A tyrosine on a helix of the ribonuclease VapC marks the site considered here, its aromatic ring lying among phenylalanines, leucines and several acidic side chains. The binder is a three-helix miniprotein of 69 residues. All structures are modeled rather than measured, and every effect on binding is a prediction drawn from them.

Target sequence: MIGLDTTAVIDLFRGDPGMKKFLEKNKEPLATSMLNYLEIHFGIDPEVDQEEADYYEQFFHDTYFLDLTGQACRRASALHWSLRKKGKPIGKFDCVIAACLLENGVKKILTRNKKHFQHIDGIQVISY

Starting binder sequence: MKKKSVYAQAFELASEFYKLVKKEYRENPEVTAEDLVKELEDYIKENAEDYSEELQDIAENFFLVKLRQ

Computed backbone of the complex, before any changes:
């Protein structure tokens, strides 16, 4: 099972050819998270983009959608502090995405931003 | 008349084509996702109201997600 960061979700939804090539060759189920959902909706004006929002809902339904739990939140905090102590801080939203994946046993992340996740123990980072 | 968005057309075409091929794909290990995407391209060109490269690209990605269900 491969988890998506939000850049991969957007690229997939927009028809990115590199994403198509990856998906043709890799048949693993896809996981998405409540953090992907949150970030997508910050980019959508509901008064103008309601149809796009409705099709993102259908897209999330077609994946293994991972909820945000208290356990994932605590793991995200631990990850944030661990990376900070190593001098390798990443964005807090990226910490939450990685923590959601790890709490659900998802050990692979597909992203356009490989450098955001490359120092996270237990996650294999894949680019497309 | 309401004009269907590129997303509405893409989801409809991908979903309809998936229903047509899902049994064949599931039952025949030699049928690849790549082969079915090539067939989907022809299906889109034959059945789309307003064909565009954008429509094709979006529909192909949606179809590939559906194959993993």
């Amino acid at each position: 099972m491969i988890g998506l960061d939000t850049t991969a979700v957007i690229d997939l939804f927009r028809g990115d050819p590199g994403m198509k090539k990856f998906l043709e060759k890799n048949k693993e189920p896809l996981a998405t998270s409540m953090l992907n959902y949150l970030e997508i909706h910050f980019g959508i004006d509901p008064e103008v983009d309601q149809e796009e929002a409705d099709y993102y809902e259908q897209f999330f339904h077609d994946t293994y959608f991972l909820d945000l739990t208290g356990q994932a939140c605590r793991r995200a905090s631990a990850l944030h502090w661990s990376l900070r102590k190593k001098g390798k801080p990443i964005g807090k939203f990226d910490c939450v995405i990685a923590a959601c994946l790890l709490e659900n046993g998802v050990k692979k992340i597909l992203t356009r931003n490989k450098k955001h996740f490359q120092h996270i123990d237990g996650i294999q980072v894949i680019s497309y | 008349m309401k004009k269907k968005s590129v997303y509405a057309q893409a989801f409809e075409l991908a979903s309809e084509f998936y229903k047509l091929v899902k049994k064949e794909y599931r039952e025949n290990p030699e049928v690849t996702a790549e082969d079915l995407v090539k067939e989907l391209e022809d299906y889109i060109k034959e059945n789309a109201e307003d064909y565009s490269e954008e429509l094709q690209d979006i529909a192909e990605n949606f179809f590939l997600v559906k194959l993993r269900q």

That tyrosine, target Y55, initially meets Y7, A8 and F11 of binder helix 1. Binder helix 3 runs across target L12, F13, K20 and L23 and reaches D62, while helix 2 touches target E24. Each mutant is made from, and compared with, the best design so far, called the parent.

## A8K/Q69K

Judged against the parent, the A8K/Q69K mutant's predicted hold on the target is neither firmer nor looser. In helix 1, K8 rests against target Y55 as alanine did. At the binder's C-terminus, K69 trades a hydrogen bond to target D62 for one to the backbone of target H61, while still touching D62. Neither mutation is retained.

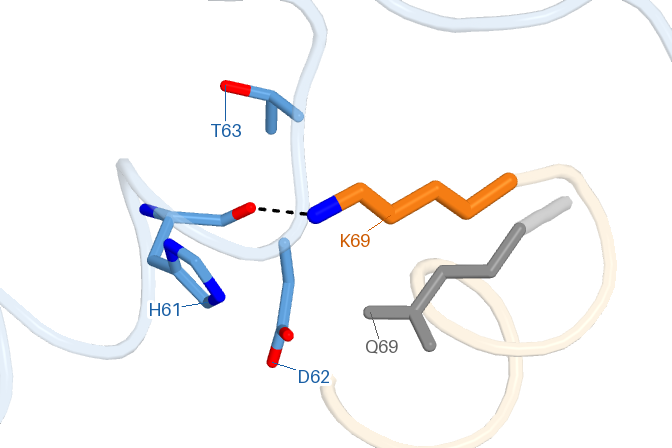
Q69K beside target H61, D62 and T63, with the old side chain in gray, the new in orange and target residues in blue. These views use one predicted model apiece and draw its polar contacts as dashes; a bond that most other predictions lack is treated as absent in the text.

## E34Q/R68F

With E34Q/R68F, the modeled complex seems more loosely bound. In the parent, R68 of helix 3 hydrogen-bonds to the target backbone at L23, N26 and E28, which a phenyl ring cannot do. That loss may outweigh any relief from neutralizing binder E34 beside target E24, although the mutant cannot be placed reliably enough to tell.

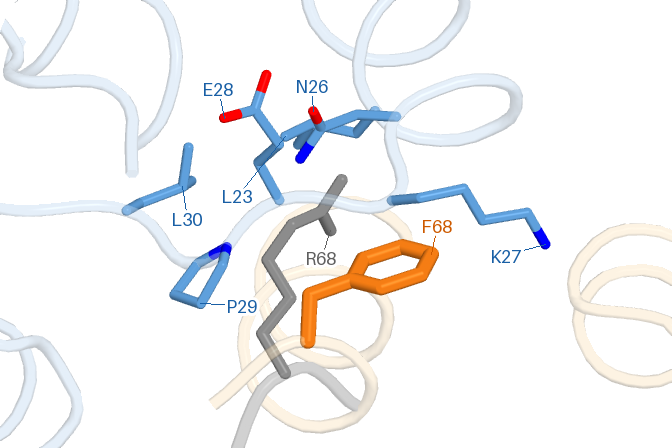
R68F beside target L23 and residues N26 to L30.

## F11M/N61L

Introduced into the parent, F11M/N61L produces a large predicted loss in binding. Binder F11 had lain against target Y55 and Q58, and N61 of helix 3 had hydrogen-bonded to the target backbone at L12 and D16. The mutant has no dependable binding geometry, but the missing ring and a leucine set against polar backbone are both plausible costs.

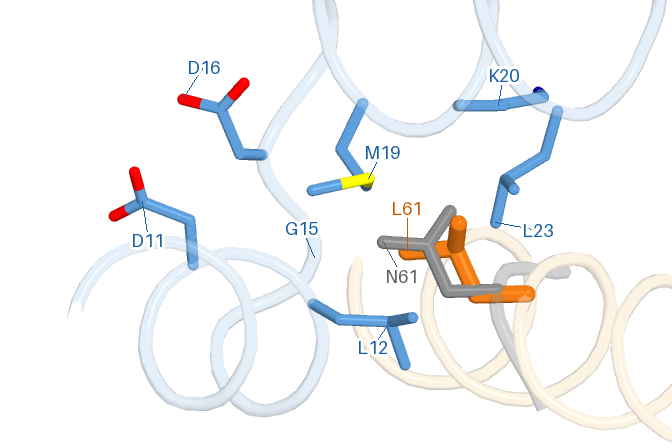
N61L among target L12, G15, D16 and K20.

## F62M/R68Q

The F62M/R68Q mutant is predicted to hold the target more firmly than the parent does. Where binder F62 touched only target F13, the flexible M62 reaches L12, F13 and F59, suggesting a closer fit to this hydrophobic patch. Further along helix 3, Q68 keeps the hydrogen bond to the backbone of target L23 and also bonds to N26. Either mutation may be responsible, and both enter the new parent.

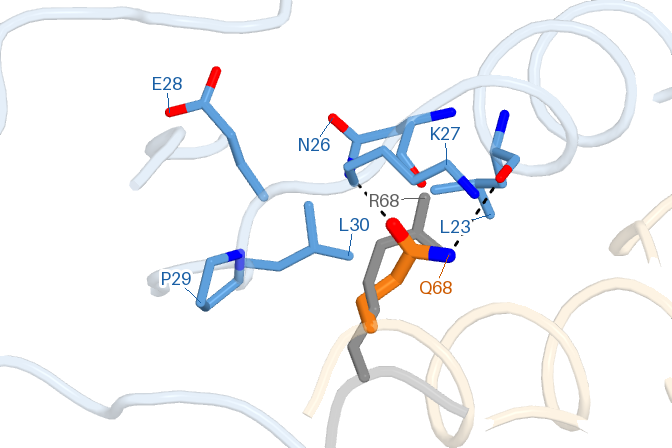
R68Q beside target L23, N26 and L30.

## A8K/Q68D

With A8K/Q68D, the computed complex seems far more loosely bound, and its arrangement is uncertain. A8K, beside target Y55, appeared earlier in a neutral mutant, so suspicion falls on Q68D. Aspartate is shorter than glutamine and cannot donate a hydrogen bond to the backbone carbonyl of target L23.

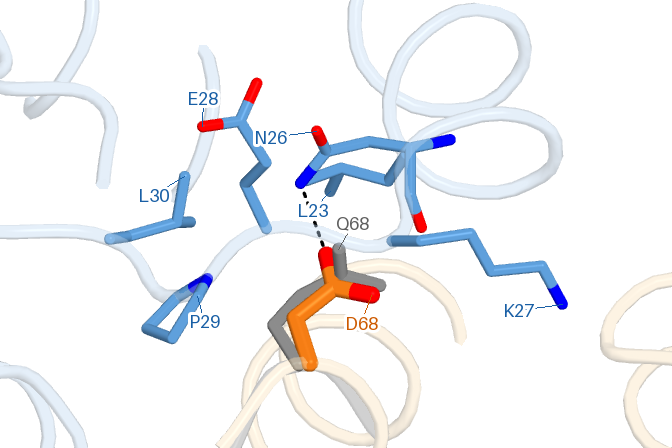
Q68D beside target L23, N26 and E28.

## A8S/F11K/I58R/N61A

Introducing A8S/F11K/I58R/N61A produces a predicted gain in binding. In helix 1, both new side chains leave target Y55: S8 grazes target E51, and K11 lies against target Q58. In helix 3, R58 keeps isoleucine's contact with target R14, hydrogen-bonds to the backbone of F13, and engages Y55 through packing and a hydrogen bond from its own backbone. Binder A61 gives up asparagine's hydrogen bonds and sits against target L12 and F59, perhaps fitting where leucine was too bulky.

Binder M62 also shifts from target F13 to Y55 and Q58, so helix 3 now shares in holding the tyrosine. All four mutations are carried forward, with no way to apportion the credit.

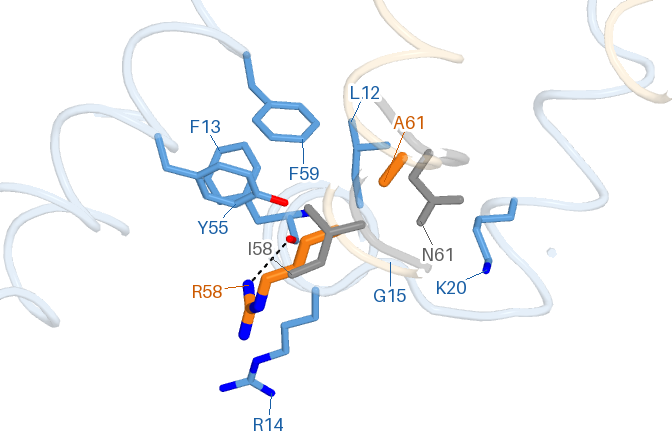
N61A and I58R among target L12, F13, R14, Y55 and F59.

## K11R/E34A/D57E/L64F

Against the parent, the K11R/E34A/D57E/L64F mutant's predicted hold is far looser. Binder L64 had fitted against target K20, L23 and E24, where a rigid ring may be too large. The other mutations alter residues touching target Q58, E24, G15 and K20, including the salt bridge from binder D57. Without a trustworthy model of the mutant complex, the cause stays open.

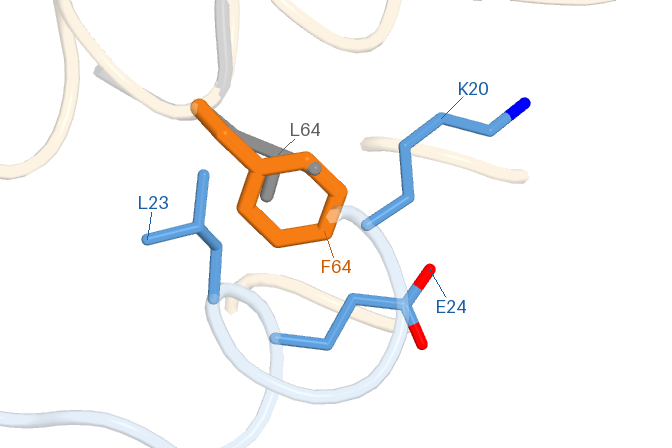
L64F, superimposed on the parent's pose, beside target K20, L23 and E24.

## S5K/E34F/V65P/K66E

With S5K/E34F/V65P/K66E, the complex is expected to be far more loosely bound. No clear placement emerges, but proline probably distorts helix 3 where V65 met target L12, F59 and D62, and K66E replaces a salt bridge to D62 with like charges. The mutant also loses the serine that bonded to target E51 and puts a ring at the position facing target E24.

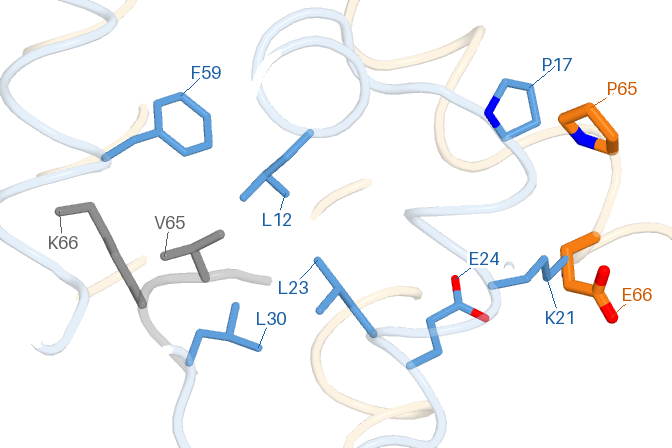
V65P and K66E, superimposed on the parent's pose, with target L12, L23, L30 and F59.

## S5E/L64Y/V65A/Q68E

Introduced into the parent, S5E/L64Y/V65A/Q68E produces a steep loss in predicted binding. The new contacts cannot be assigned with confidence. Binder E5 would face the acidic target E51, and E68 would lack a donor for the backbone of target L23. Enlarging L64 while shrinking V65 may also spoil the hydrophobic fit of helix 3.

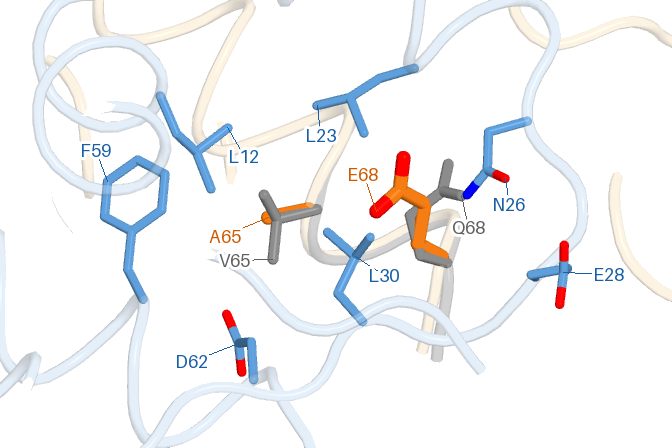
Q68E and V65A, superimposed on the parent's pose, near target L23, N26, F59 and D62.

## K11Y/R58A

The K11Y/R58A mutant's computed hold on the target is looser than the parent's. Binder Y11 adds a hydrogen bond to target Q58. Binder A58 preserves the interactions with target Y55 but loses those with R14 and the F13 backbone. The long arginine side chain may therefore be worth more than the added bond, and the parent stands.

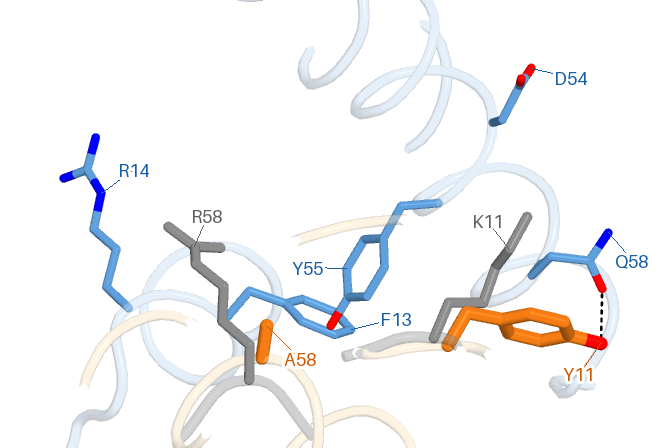
R58A and K11Y near target F13, R14, Y55 and Q58.

## M1Q/E53K

With M1Q/E53K, the modeled complex seems more tightly bound. Neither the binder's N-terminal residue nor position 53 in helix 3 touches the target consistently, before or after, so the contacts do not explain the gain. This mutant becomes the parent.

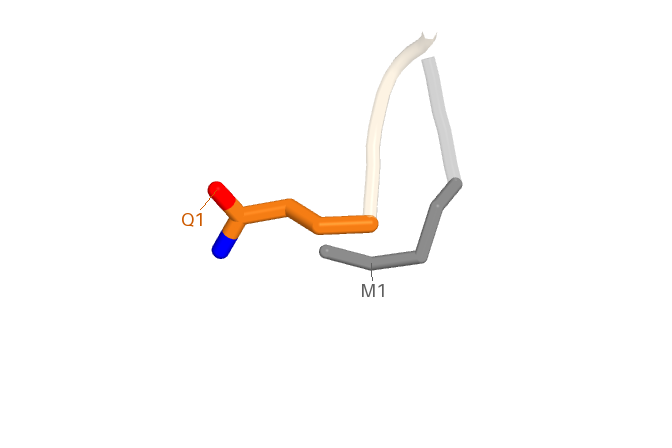
M1Q, with no target residue near enough to be drawn.

## D35K/R58I

Introducing D35K/R58I produces a large predicted loss in binding. Position 35, in helix 2, makes no lasting target contact with either side chain. The restored I58 still touches target Y55 but lacks the backbone hydrogen bond to it. Binder Y7 also loses its bond to target E52, and binder K11 its contact with Y55. A disturbance spreading from position 58 is plausible, though D35K may contribute.

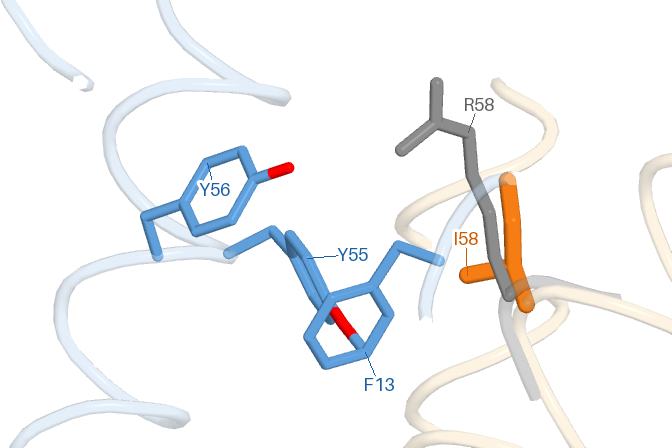
R58I beside target F13, Y55 and Y56.

## E34H/V37G/R58E/Q69R

Judged against the parent, the E34H/V37G/R58E/Q69R mutant has a much looser predicted hold. The local contacts explain this poorly: binder H34 gains a hydrogen bond to target E24, binder E58 gains one to Y55, and binder R69 stays against target D62. However, the helix 1 contacts from Y7 to target E52 and from K11 to target Y55 again weaken or vanish. Glycine may also destabilize helix 2, and E58 brings negative charge toward an acidic target helix.

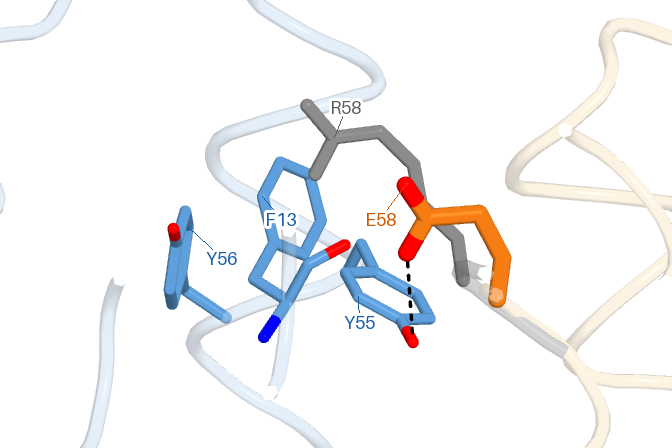
R58E beside target F13, Y55 and Y56.

## Y7E/Q69Y

With Y7E/Q69Y, the predicted complex seems far more loosely bound and has no well-defined geometry. Binder Y7 had lain against target E51, E52 and Y55, hydrogen-bonding to E52. Glutamate removes the ring and would place an acid among acids. This is the likelier cause, although the terminal tyrosine near target D62 cannot be excluded.

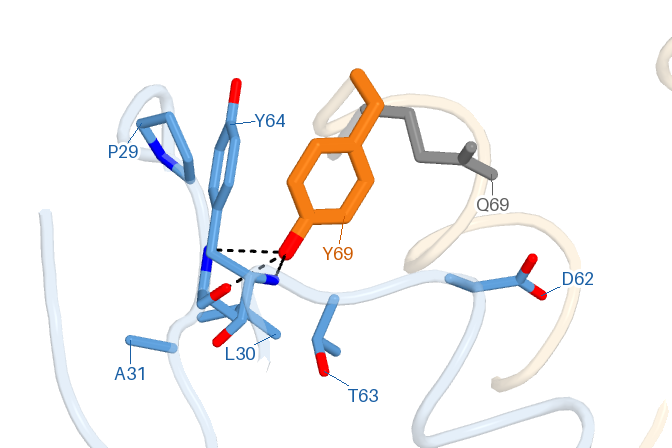
Q69Y near target P29, L30, D62 and T63.

## D57Q/V65Y

Introduced into the parent, D57Q/V65Y produces a large loss in computed binding. Binder Q57 only brushes target R14 and G15, whereas aspartate sat against G15. Binder Y65 keeps valine's contact with target F59 but leaves D62 for L30 and T63. Its bulk may displace the binder, since the hydrogen bonds from Y7 to target E52 and from the R58 backbone to target Y55 both disappear.

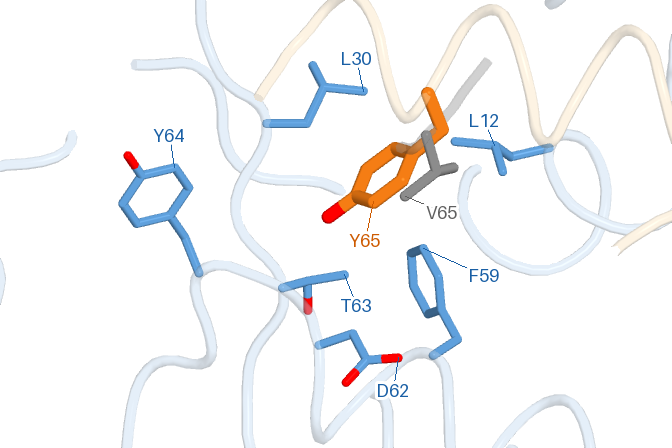
V65Y among target L30, F59, D62 and T63.

## E34D/K66Y

The E34D/K66Y mutant's predicted hold is far looser than the parent's. Binder D34 keeps a negative charge near target E24 while losing the packing that glutamate offered. Binder Y66 scarcely reaches target D62 and cannot replace lysine's salt bridge. A new salt bridge from binder D57 to target K20 apparently fails to offset these changes and further contacts lost at target F13, E52 and Y55.

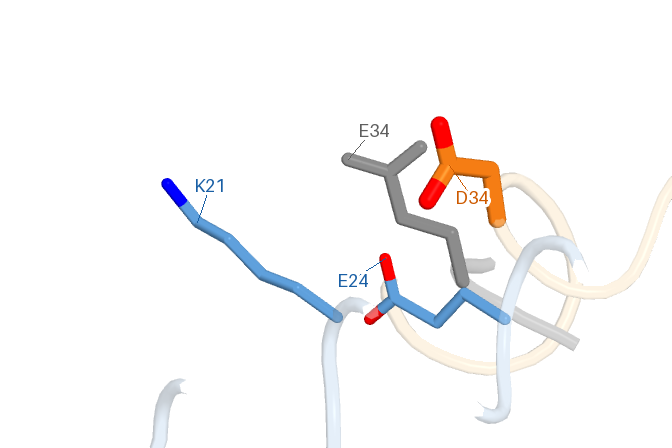
E34D beside target K21 and E24.

## The resulting design and the preferences of the site

The best design overall carries M1Q/A8S/F11K/E53K/I58R/N61A/F62M/R68Q. It is predicted to bind far better than the starting binder, and its interface is modeled with confidence.

Final binder sequence: QKKKSVYSQAKELASEFYKLVKKEYRENPEVTAEDLVKELEDYIKENAEDYSKELQDRAEAMFLVKLQQ

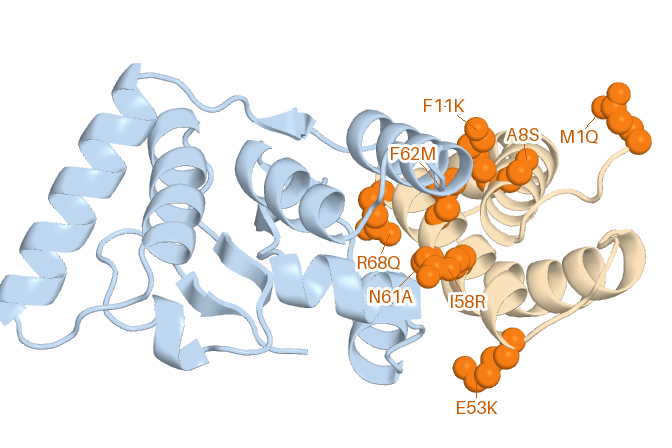
The whole final complex, with the target in pale blue, the binder in pale orange and side chains that differ from the start as orange spheres.

The predictions favor a binder that surrounds target Y55, using Y7, A10 and K11 from helix 1 and R58 and M62 from helix 3. Because every mutant combines mutations, the preference at each position remains an inference. Binder position 7 appears to want an aromatic ring that can also hydrogen-bond to target E52, position 58 an arginine, and position 62 a flexible nonpolar chain. The hydrophobic surface of target L12, F13, L23 and F59 is best met by modest side chains: alanine at binder position 61, leucine at 64 and valine at 65.

Around this core, the models favor complementary polar groups: binder S5 for target E51, binder E41 and E60 for target K20, binder K66 for target D62, and a hydrogen-bond donor such as glutamine at 68 for the target backbone at L23. They disfavor mutants with acids at binder positions 5, 7, 58, 66 or 68, aromatic rings at 64, 65, 66 or 68, leucine at 61, or proline or glycine within the contacting helices.